The target is protein adenylyltransferase (the sequence may be one domain of it): MTGKTTSVPTGKQTKDTAYFTKILRQHLPALSKQYGISYLGIFGSYVRGEQKEDSDLDVLVEFSETPALSKTPDLFEFIGLKQDLSDMLGIKVDLVMKNALKPGIGERIREEVVQV
The starting binder is a nanobody, numbered sequentially along its chain: QVQLVETGGGLVQAGGSLRLSCAASGRTISKYDIAWFRQAPGTEREFVALIATNGDTAYADSVKGRFVISRDNDKNMAYLQMNSLKSEDTAIYYCGAREYLGFGGYSPSSRPIYWGQGTQVTVSS

Predicted complex (target, then binder):
């Protein structure tokens, strides 16, 4: 390995799973501190390579303390995170709580998810 | 800083419709997430619908497909269109707002939630 530099094979203009994962990993410490995140992952059309120009990015999240979205503060925190991720990644994010997954659909998501 | 006033409540028969308005003053709502909550006597205040600064929406399962939240930043207004009303929808409806400052600005918990006075919705059978 002496004398060689590993380069990124694809530039940041290609917005694929690797692009989004890299950005999320860079910000994960700050996101975890601000929002109490214990898990982040990407799933859906981008992971399956089925995305279209107008596809949303599906993001799976788990919190250290499960929010009660019926409560005002937890709801605004959840929506704040969703907006932050959308701004950070330059794409509309569909944010899903890991503990809210139903058995059938949840199993498919868990099989394809790329953990951040 | 922002003051909120709800209007449009009233008495309506089951299956009917009402449109609630949330008028803001003191600050423009363009940077505020807006939510509707409701409270029936003897219960806790419960989430109904939310619209974020970027237009994204969220709804309680009990109202999905029947209620539509919207905002008009130019008029400094938010709205809740309530269709196919049921007796279970009887409650005082509150408009709430919290400023969204973006990642790295402020934690959402460092900004208060501003509430209106509420407007009564009564659905008779």
């Amino acid at each position: 390995m002496t004398g060689k530099t590993t380069s990124v094979p694809t530039g940041k203009q290609t917005k694929d799973t690797a692009y989004f994962t890299k950005i999320l990993r860079q910000h994960l410490p700050a996101l975890s501190k601000q929002y109490g995140i214990s898990y982040l992952g990407i799933f859906g059309s981008y992971v399956r390579g089925e995305q279209k120009e107008d596809s949303d990015l599906d993001v799976l999240v788990e919190f250290s303390e499960t929010p009660a979205l019926s409560k005002t503060p937890d709801l605004f925190e959840f929506i704040g995170l969703k907006q932050d991720l959308s701004d950070m990644l330059g794409i509309k994010v569909d944010l899903v709580m890991k503990n809210a997954l139903k058995p059938g659909i949840g199993e498919r998501i868990r099989e394809e998810v790329v953990q951040v | 800083q922002v003051q909120l006033v709800e209007t449009g409540g009233g008495l309506v028969q089951a299956g009917g419709s009402l449109r609630l308005s949330c008028a803001a003053s003191g600050r423009t709502i363009s940077k505020y997430d807006i939510a509707w909550f409701r409270q029936a006597p003897g219960t806790e205040r419960e989430f109904v619908a939310l619209i974020a600064t970027n237009g994204d929406t969220a709804y309680a399962d009990s109202v999905k497909g029947r209620f539509v939240i919207s905002r008009d930043n130019d008029k400094n207004m938010a709205y809740l269109q309530m269709n196919s009303l049921k007796s279970e929808d009887t409650a005082i409806y509150y408009c709430g707002a919290r400023e969204y400052l973006g990642f790295g600005g402020y934690s959402p918990s460092s900004r208060p939630i501003y509430w209106g006075q509420g407007t009564q919705v009564t659905v008779s059978s």

Structures and outcomes alike are computed predictions from a model, and no experiment has checked them.

## Variant 1: D33N + A35S

Q: How would binding to the target shift if the binder took on D33N + A35S?

A: It would probably strengthen. Both residues sit in CDR1. In the starting design, Asp33 touches target Phe76 and hydrogen-bonds to target Gln83, while Ala35 rests against Phe76. Asn33 keeps the hydrogen bond, and Ser35 makes only slight contact with Phe76. The binder also settles differently: its Phe37 and Phe47 now both meet target Phe76, and the backbone of Phe103 gains a hydrogen bond to target Asp87. A plausible reading is that Asn, polar but uncharged, serves Gln83 without needing a charge. The mutations come together, so neither earns the credit alone. Both are carried forward in the new incumbent.

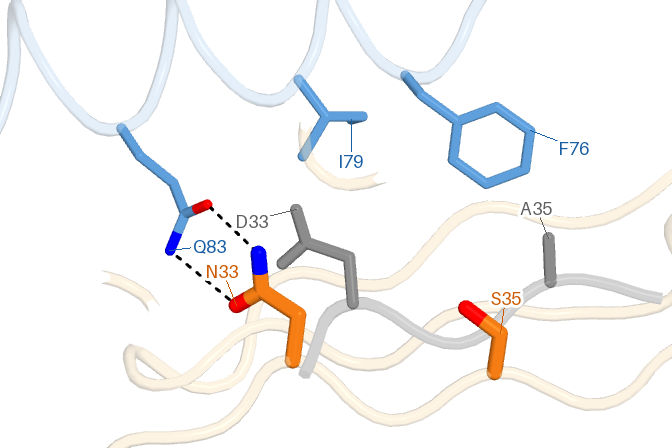
D33N + A35S with target Phe76, Ile79 and Gln83; the old side chains are gray, the new ones orange and the target's residues blue. These views use one predicted model apiece and draw its polar contacts as dashes; the text counts only contacts that most of the models share.

## Variant 2: D56N + S109D

Q: Say we engineered D56N + S109D into the binder. Gain, loss, or no real change in binding?

A: Loss, by prediction. In the incumbent, Asp56 of CDR2 forms salt bridges with target Lys82 and Lys92. Asn56 only touches Lys82, probably because it has no negative charge to offer the two lysines. Ser109, in CDR3, lies lightly against target Phe76 and Glu77, and Asp109 does little more than graze Phe76. Next door, Ser110 loses its backbone-to-backbone hydrogen bond with Phe76. Either mutation could contribute to the drop. The incumbent stays.

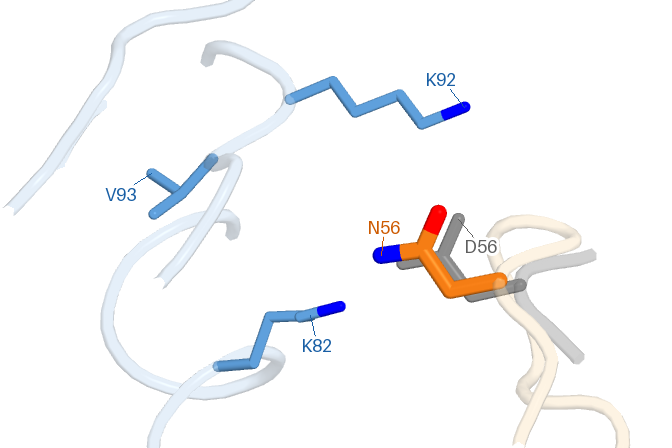
D56N with target Lys82, Lys92 and Val93.

## Variant 3: T53L + N54D

Q: Relative to the incumbent, would T53L + N54D be expected to raise or lower binding to the target?

A: Raise it, most likely. Both positions are in CDR2. Thr53 hydrogen-bonds to target Gln83; Leu53 gives up that bond and lies against the same residue instead. Asn54 is only near target Ser86, and Asp54 is only near target Lys92, where its negative charge may help a little. Binder Tyr100 gains contact with target Asp87, while Ala52 lets go of Gln83. These modest changes don't fully explain the gain, and the two mutations aren't separated. Both are carried forward, joining Asn33 and Ser35 in the incumbent.

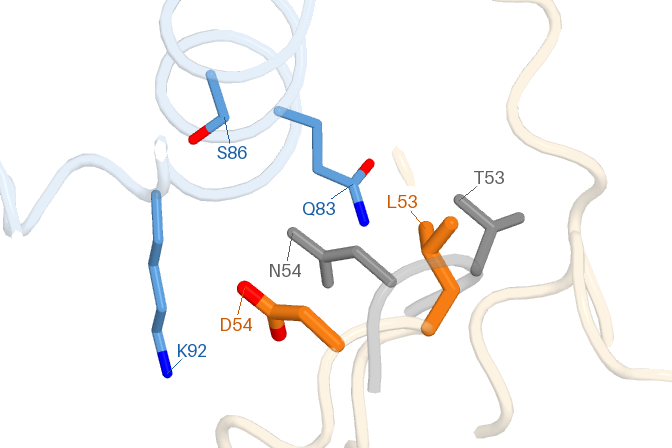
T53L + N54D with target Gln83, Ser86 and Lys92.

## Variant 4: Y100S + G102S

Q: How would binding to the target shift if the binder took on Y100S + G102S?

A: It would likely weaken, and by a wide margin. Tyr100, in CDR3, lies against target Gln83, Asp84 and Asp87, and its side chain hydrogen-bonds to the backbone of Gln83 and Asp84 and to the side chain of Asp84. Gly102, nearby, only grazes Asp84 and Asp87. The variant has no reliable predicted placement, so its new contacts can't be read. Ser is far smaller than Tyr and has no ring, which probably leaves much of that surface uncovered, though G102S may also do harm. The incumbent stays.

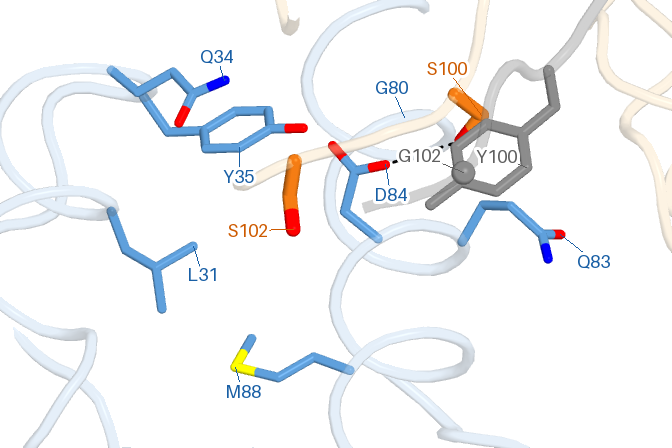
Y100S + G102S with target Leu31, Gln34, Tyr35, Gly80, Gln83, Asp84 and Met88.

## Variant 5: S109V + R111L

Q: Say we engineered S109V + R111L into the binder. Gain, loss, or no real change in binding?

A: A large loss, by prediction. Both mutations fall in CDR3. Arg111 forms a salt bridge with target Asp74 and lies against target Phe76. Leu111 keeps the Phe76 contact but, being uncharged, can't hold the salt bridge, which is a likely part of the cost. Val109 has no lasting contact with the target, and Ser110 loses its hydrogen bonds with Phe76 and its contact with target Ile79. The two mutations' shares can't be told apart. The incumbent stays.

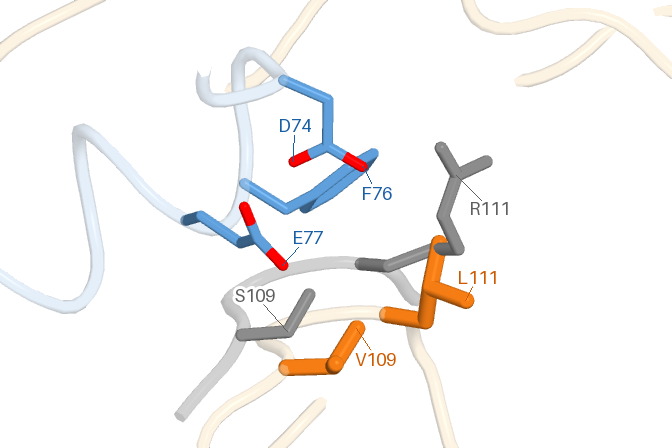
R111L + S109V with target Asp74, Phe76 and Glu77.

## Variant 6: L53P + S109Y

Q: Relative to the incumbent, would L53P + S109Y be expected to raise or lower binding to the target?

A: Lower it, most likely, and sharply. Leu53 of CDR2 rests on target Gln83, and Ser109 of CDR3 lightly meets target Phe76 and Glu77. The model finds no dependable position for this variant, so there are no new contacts to compare. Pro makes a chain stiffer and Tyr is much bulkier than Ser, so either could disturb its loop, but nothing here shows which one matters. The incumbent stays.

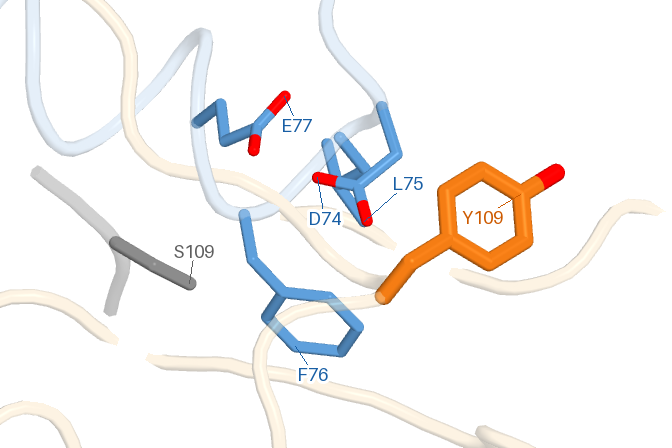
S109Y, laid onto the earlier design's pose, with target Asp74, Leu75, Phe76 and Glu77.

## Variant 7: A58N + S109L

Q: How would binding to the target shift if the binder took on A58N + S109L?

A: It would likely weaken a great deal. Ala58, in CDR2, touches target Leu75, and Asn58 still does. Asn is polar and may suit that greasy neighbor less well. In CDR3, Leu109 finds no stable contact in place of Ser109's light touch on target Phe76 and Glu77. Elsewhere, Leu53 leaves target Gln83, Pro108 leaves target Gln34, and Ser110 loses its backbone pairing with Phe76. The damage is spread out, and neither mutation can be singled out. The incumbent stays.

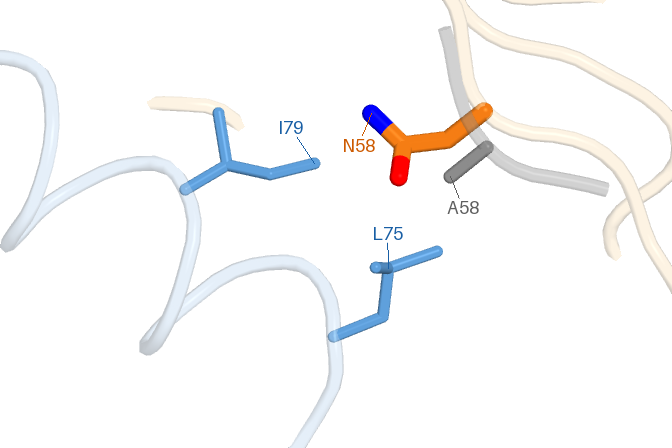
A58N with target Leu75 and Ile79.

## Variant 8: D56G + Y100R

Q: Say we engineered D56G + Y100R into the binder. Gain, loss, or no real change in binding?

A: Loss, and a large one by prediction. Gly56 has no side chain to replace Asp56's salt bridges with target Lys82 and Lys92. Arg100 keeps contact with target Gln83 but loses Tyr100's hydrogen bonds and its contacts with target Asp84 and Asp87. Arg's positive charge might seem suited to those acids, yet no such pairing appears; the missing aromatic ring may matter more. The two mutations strike separate contacts, so the blame is shared. The incumbent stays.

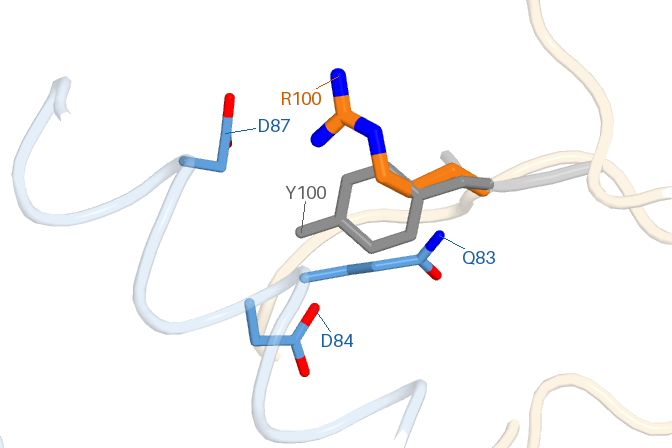
Y100R with target Gln83, Asp84 and Asp87.

## Variant 9: D56G + F103P

Q: Relative to the incumbent, would D56G + F103P be expected to raise or lower binding to the target?

A: Lower it, most likely, by a large amount. Gly56 again leaves target Lys82 and Lys92 without their salt bridges. Phe103, in CDR3, lies against target His27, Asp84, Asp87 and Met88, and its backbone hydrogen-bonds to Asp87. Pro103 still touches Asp84, Asp87 and Met88 but loses His27 and the hydrogen bond. Pro is smaller than Phe and not aromatic, so it probably covers this area less fully. How the loss divides between the mutations is unknown. The incumbent stays.

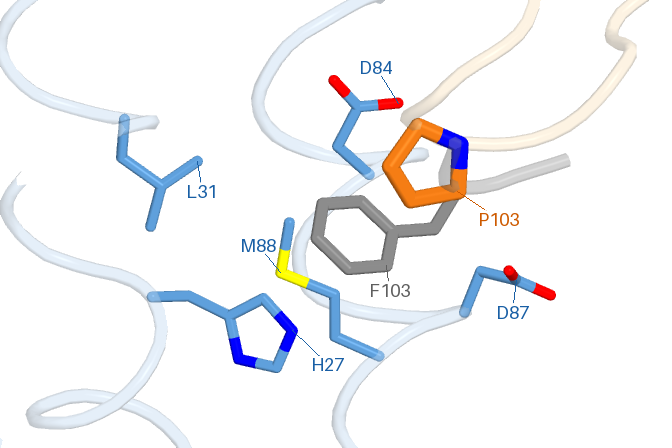
F103P with target His27, Leu31, Asp84, Asp87 and Met88.

## Variant 10: D54W + S110R

Q: How would binding to the target shift if the binder took on D54W + S110R?

A: It would likely weaken. Asp54 of CDR2 is only near target Lys92, whereas the large Trp54 spreads over target Ser86, Asp87, Gly90, Ile91 and Lys92. In CDR3, Ser110 pairs with the backbone of target Phe76 and touches target Ile79; Arg110 keeps only a contact with Phe76. Arg111 also loses its salt bridge with target Asp74. The added Trp contacts evidently don't make up for the losses, perhaps because Arg is too bulky for Ser's place, though D54W isn't cleared of blame. The incumbent stays.

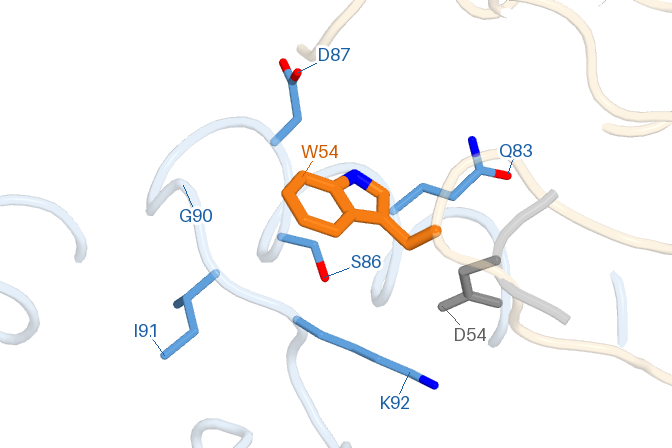
D54W with target Gln83, Ser86, Asp87, Gly90, Ile91 and Lys92.

## Variant 11: L50R + F103A

Q: Say we engineered L50R + F103A into the binder. Gain, loss, or no real change in binding?

A: A large predicted loss. Leu50, in CDR2, lies against target Phe76, and Phe103 covers target His27, Asp84, Asp87 and Met88. No trustworthy placement emerges for the variant, so its contacts stay unknown. Arg puts a charge where a greasy side chain sat, and Ala is much smaller than Phe; both changes plausibly hurt. The incumbent stays.

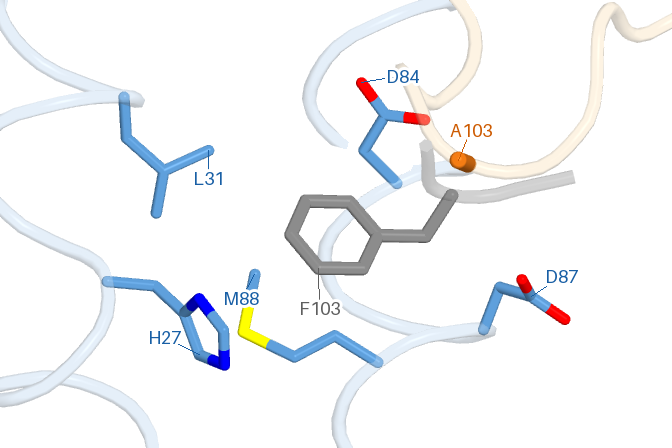
F103A, laid onto the earlier design's pose, with target His27, Leu31, Asp84, Asp87 and Met88.

## Variant 12: L50H + G102V

Q: Relative to the incumbent, would L50H + G102V be expected to raise or lower binding to the target?

A: Lower it, most likely, and by a lot. His50 still meets target Phe76 and even adds Ile79, so lost contact at this position isn't the problem; His may simply be too polar for such greasy company. Val102 grazes only target Asp87, where Gly102 grazed Asp84 as well. Phe103 loses target His27 and Asp84, and Leu53 loses target Gln83. G102V could be behind some of this, but the pair can't settle it. The incumbent stays.

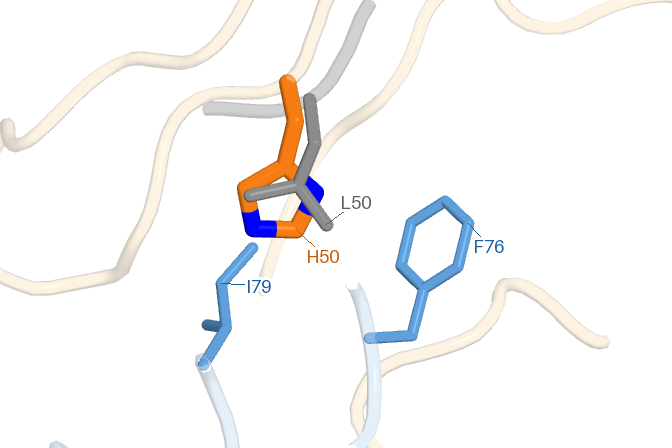
L50H with target Phe76 and Ile79.

## Variant 13: S107E + S109M

Q: How would binding to the target shift if the binder took on S107E + S109M?

A: It would probably not shift. Both mutations are in CDR3. Ser107 is only near target Gln34 and Tyr35; at Glu107, the backbone hydrogen-bonds to Gln34. Met109 grazes target Gln83 instead of Phe76 and Glu77. Phe103 trades target His27 and its hydrogen bond to Asp87 for contacts with target Ala30 and Leu31. Pro108 leaves Gln34, while the backbone of Gly105 bonds to it. Gains and losses seem to balance. With no improvement, the incumbent stays.

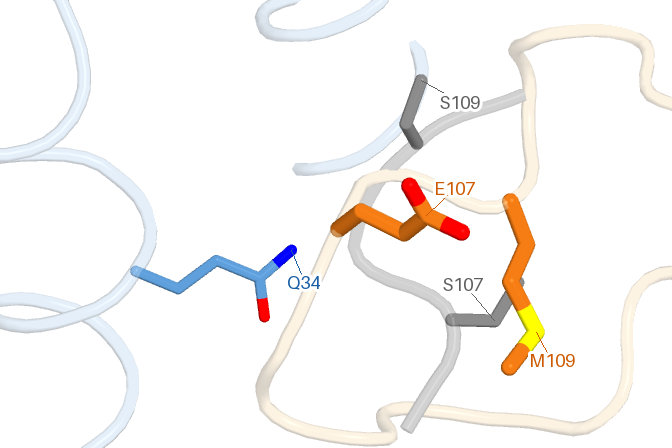
S107E + S109M, with the old binder laid onto the new pose, and target Gln34.

## Variant 14: D56Q + F103D

Q: Say we engineered D56Q + F103D into the binder. Gain, loss, or no real change in binding?

A: Loss, predicted to be large. Gln56 lacks the negative charge that Asp56 offers target Lys82 and Lys92. Asp103 replaces a broad aromatic ring with a small acid close to target Asp84 and Asp87, where like charges would probably repel. The variant can't be placed with confidence, so this rests on chemistry rather than on new contacts, and the mutations' effects stay tangled. The incumbent stays.

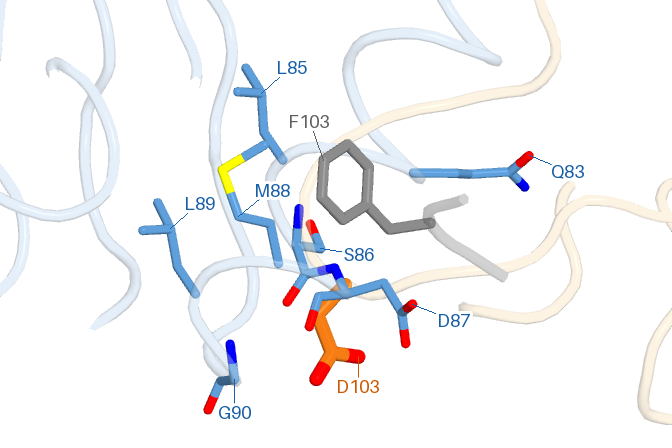
F103D, laid onto the earlier design's pose, with target Gln83, Leu85, Ser86, Asp87, Met88, Leu89 and Gly90.

## Variant 15: L50S + G102Y

Q: Relative to the incumbent, would L50S + G102Y be expected to raise or lower binding to the target?

A: Lower it, most likely, and strongly. Ser50 is smaller and more polar than the Leu50 that meets target Phe76. Tyr102 puts a large side chain where Gly102 has none, close to target Asp84 and Asp87, and may crowd the loop. The predicted position is too uncertain to show which change does the harm. The incumbent stays.

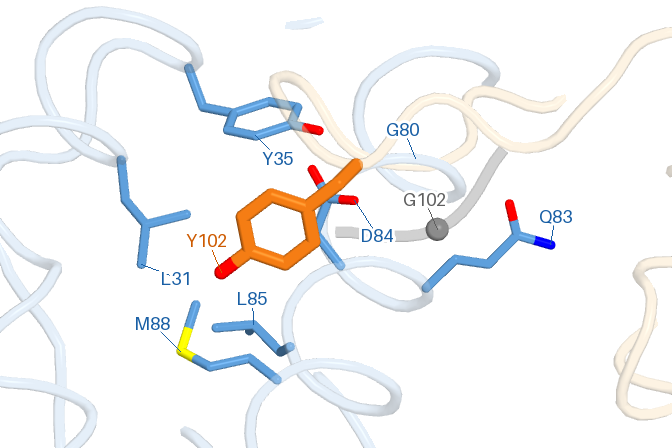
G102Y, laid onto the earlier design's pose, with target Leu31, Tyr35, Gly80, Gln83, Asp84, Leu85 and Met88.

## Variant 16: L50V + L53D

Q: How would binding to the target shift if the binder took on L50V + L53D?

A: It would likely weaken substantially. Val50 touches target Phe76 and Ile79, and Asp53 hydrogen-bonds to target Gln83 where Leu53 only rested on it. On contacts alone this looks sound, so they don't explain the drop. Val is smaller than Leu and may fill the space less well, while Asp brings a charge to a spot where Leu did well. The incumbent stays.

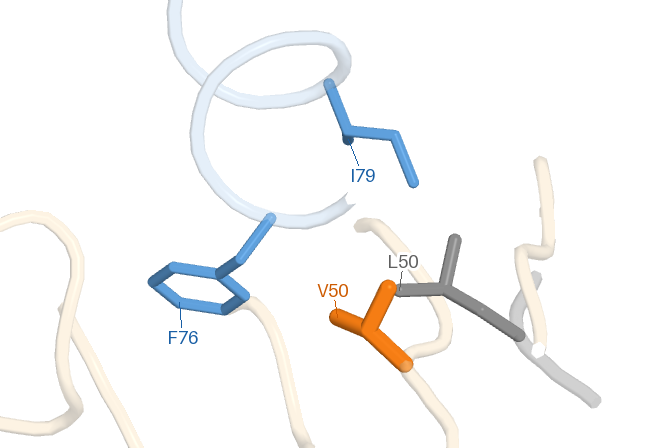
L50V with target Phe76 and Ile79.

## The best design and what the target wants

The best predicted design is the incumbent set by variant 3, carrying D33N + A35S + T53L + N54D: QVQLVETGGGLVQAGGSLRLSCAASGRTISKYNISWFRQAPGTEREFVALIALDGDTAYADSVKGRFVISRDNDKNMAYLQMNSLKSEDTAIYYCGAREYLGFGGYSPSSRPIYWGQGTQVTVSS

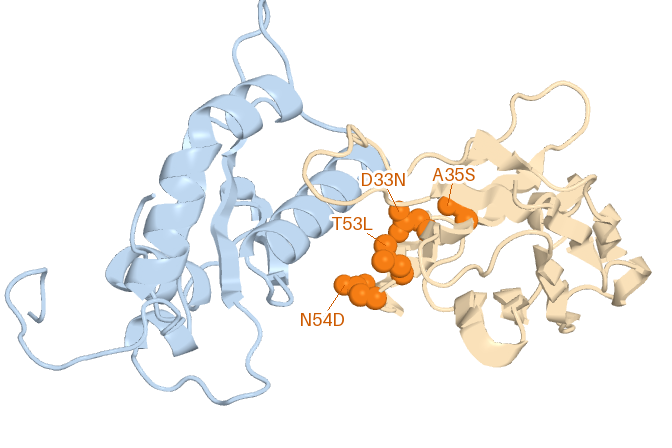
The whole final complex, with the target pale blue, the binder pale orange and the side chains that differ from the start shown as orange spheres.

The predictions favor a binder that meets target Phe76 with greasy side chains and the neighboring lysines and acids with matching chemistry. At position 50, Leu is preferred: Arg, His, Ser and even Val all come with large losses, though always beside a second mutation. Position 56 favors a negative charge for target Lys82 and Lys92, since Asn, Gly and Gln all accompany losses.

In CDR3, Tyr100 and Phe103 look like the main aromatic anchors. Ser and Arg fare badly at 100, as do Pro, Ala and Asp at 103, again never tested alone. Arg111 is worth keeping for target Asp74, and Ser110 for its pairing with the backbone of Phe76; every variant that loses that pairing is predicted to be weaker.

Asn33 and Leu53 belong to the gains, both facing target Gln83, but their partners may share the credit. Gly102 is best left alone, with some doubt, because Ser, Val and Tyr there all coincide with large losses. Position 109 gives no clear rule: Met is tolerated, while Asp, Val, Tyr and Leu appear only in weaker variants. Finally, more contact isn't enough by itself, as Trp54 shows.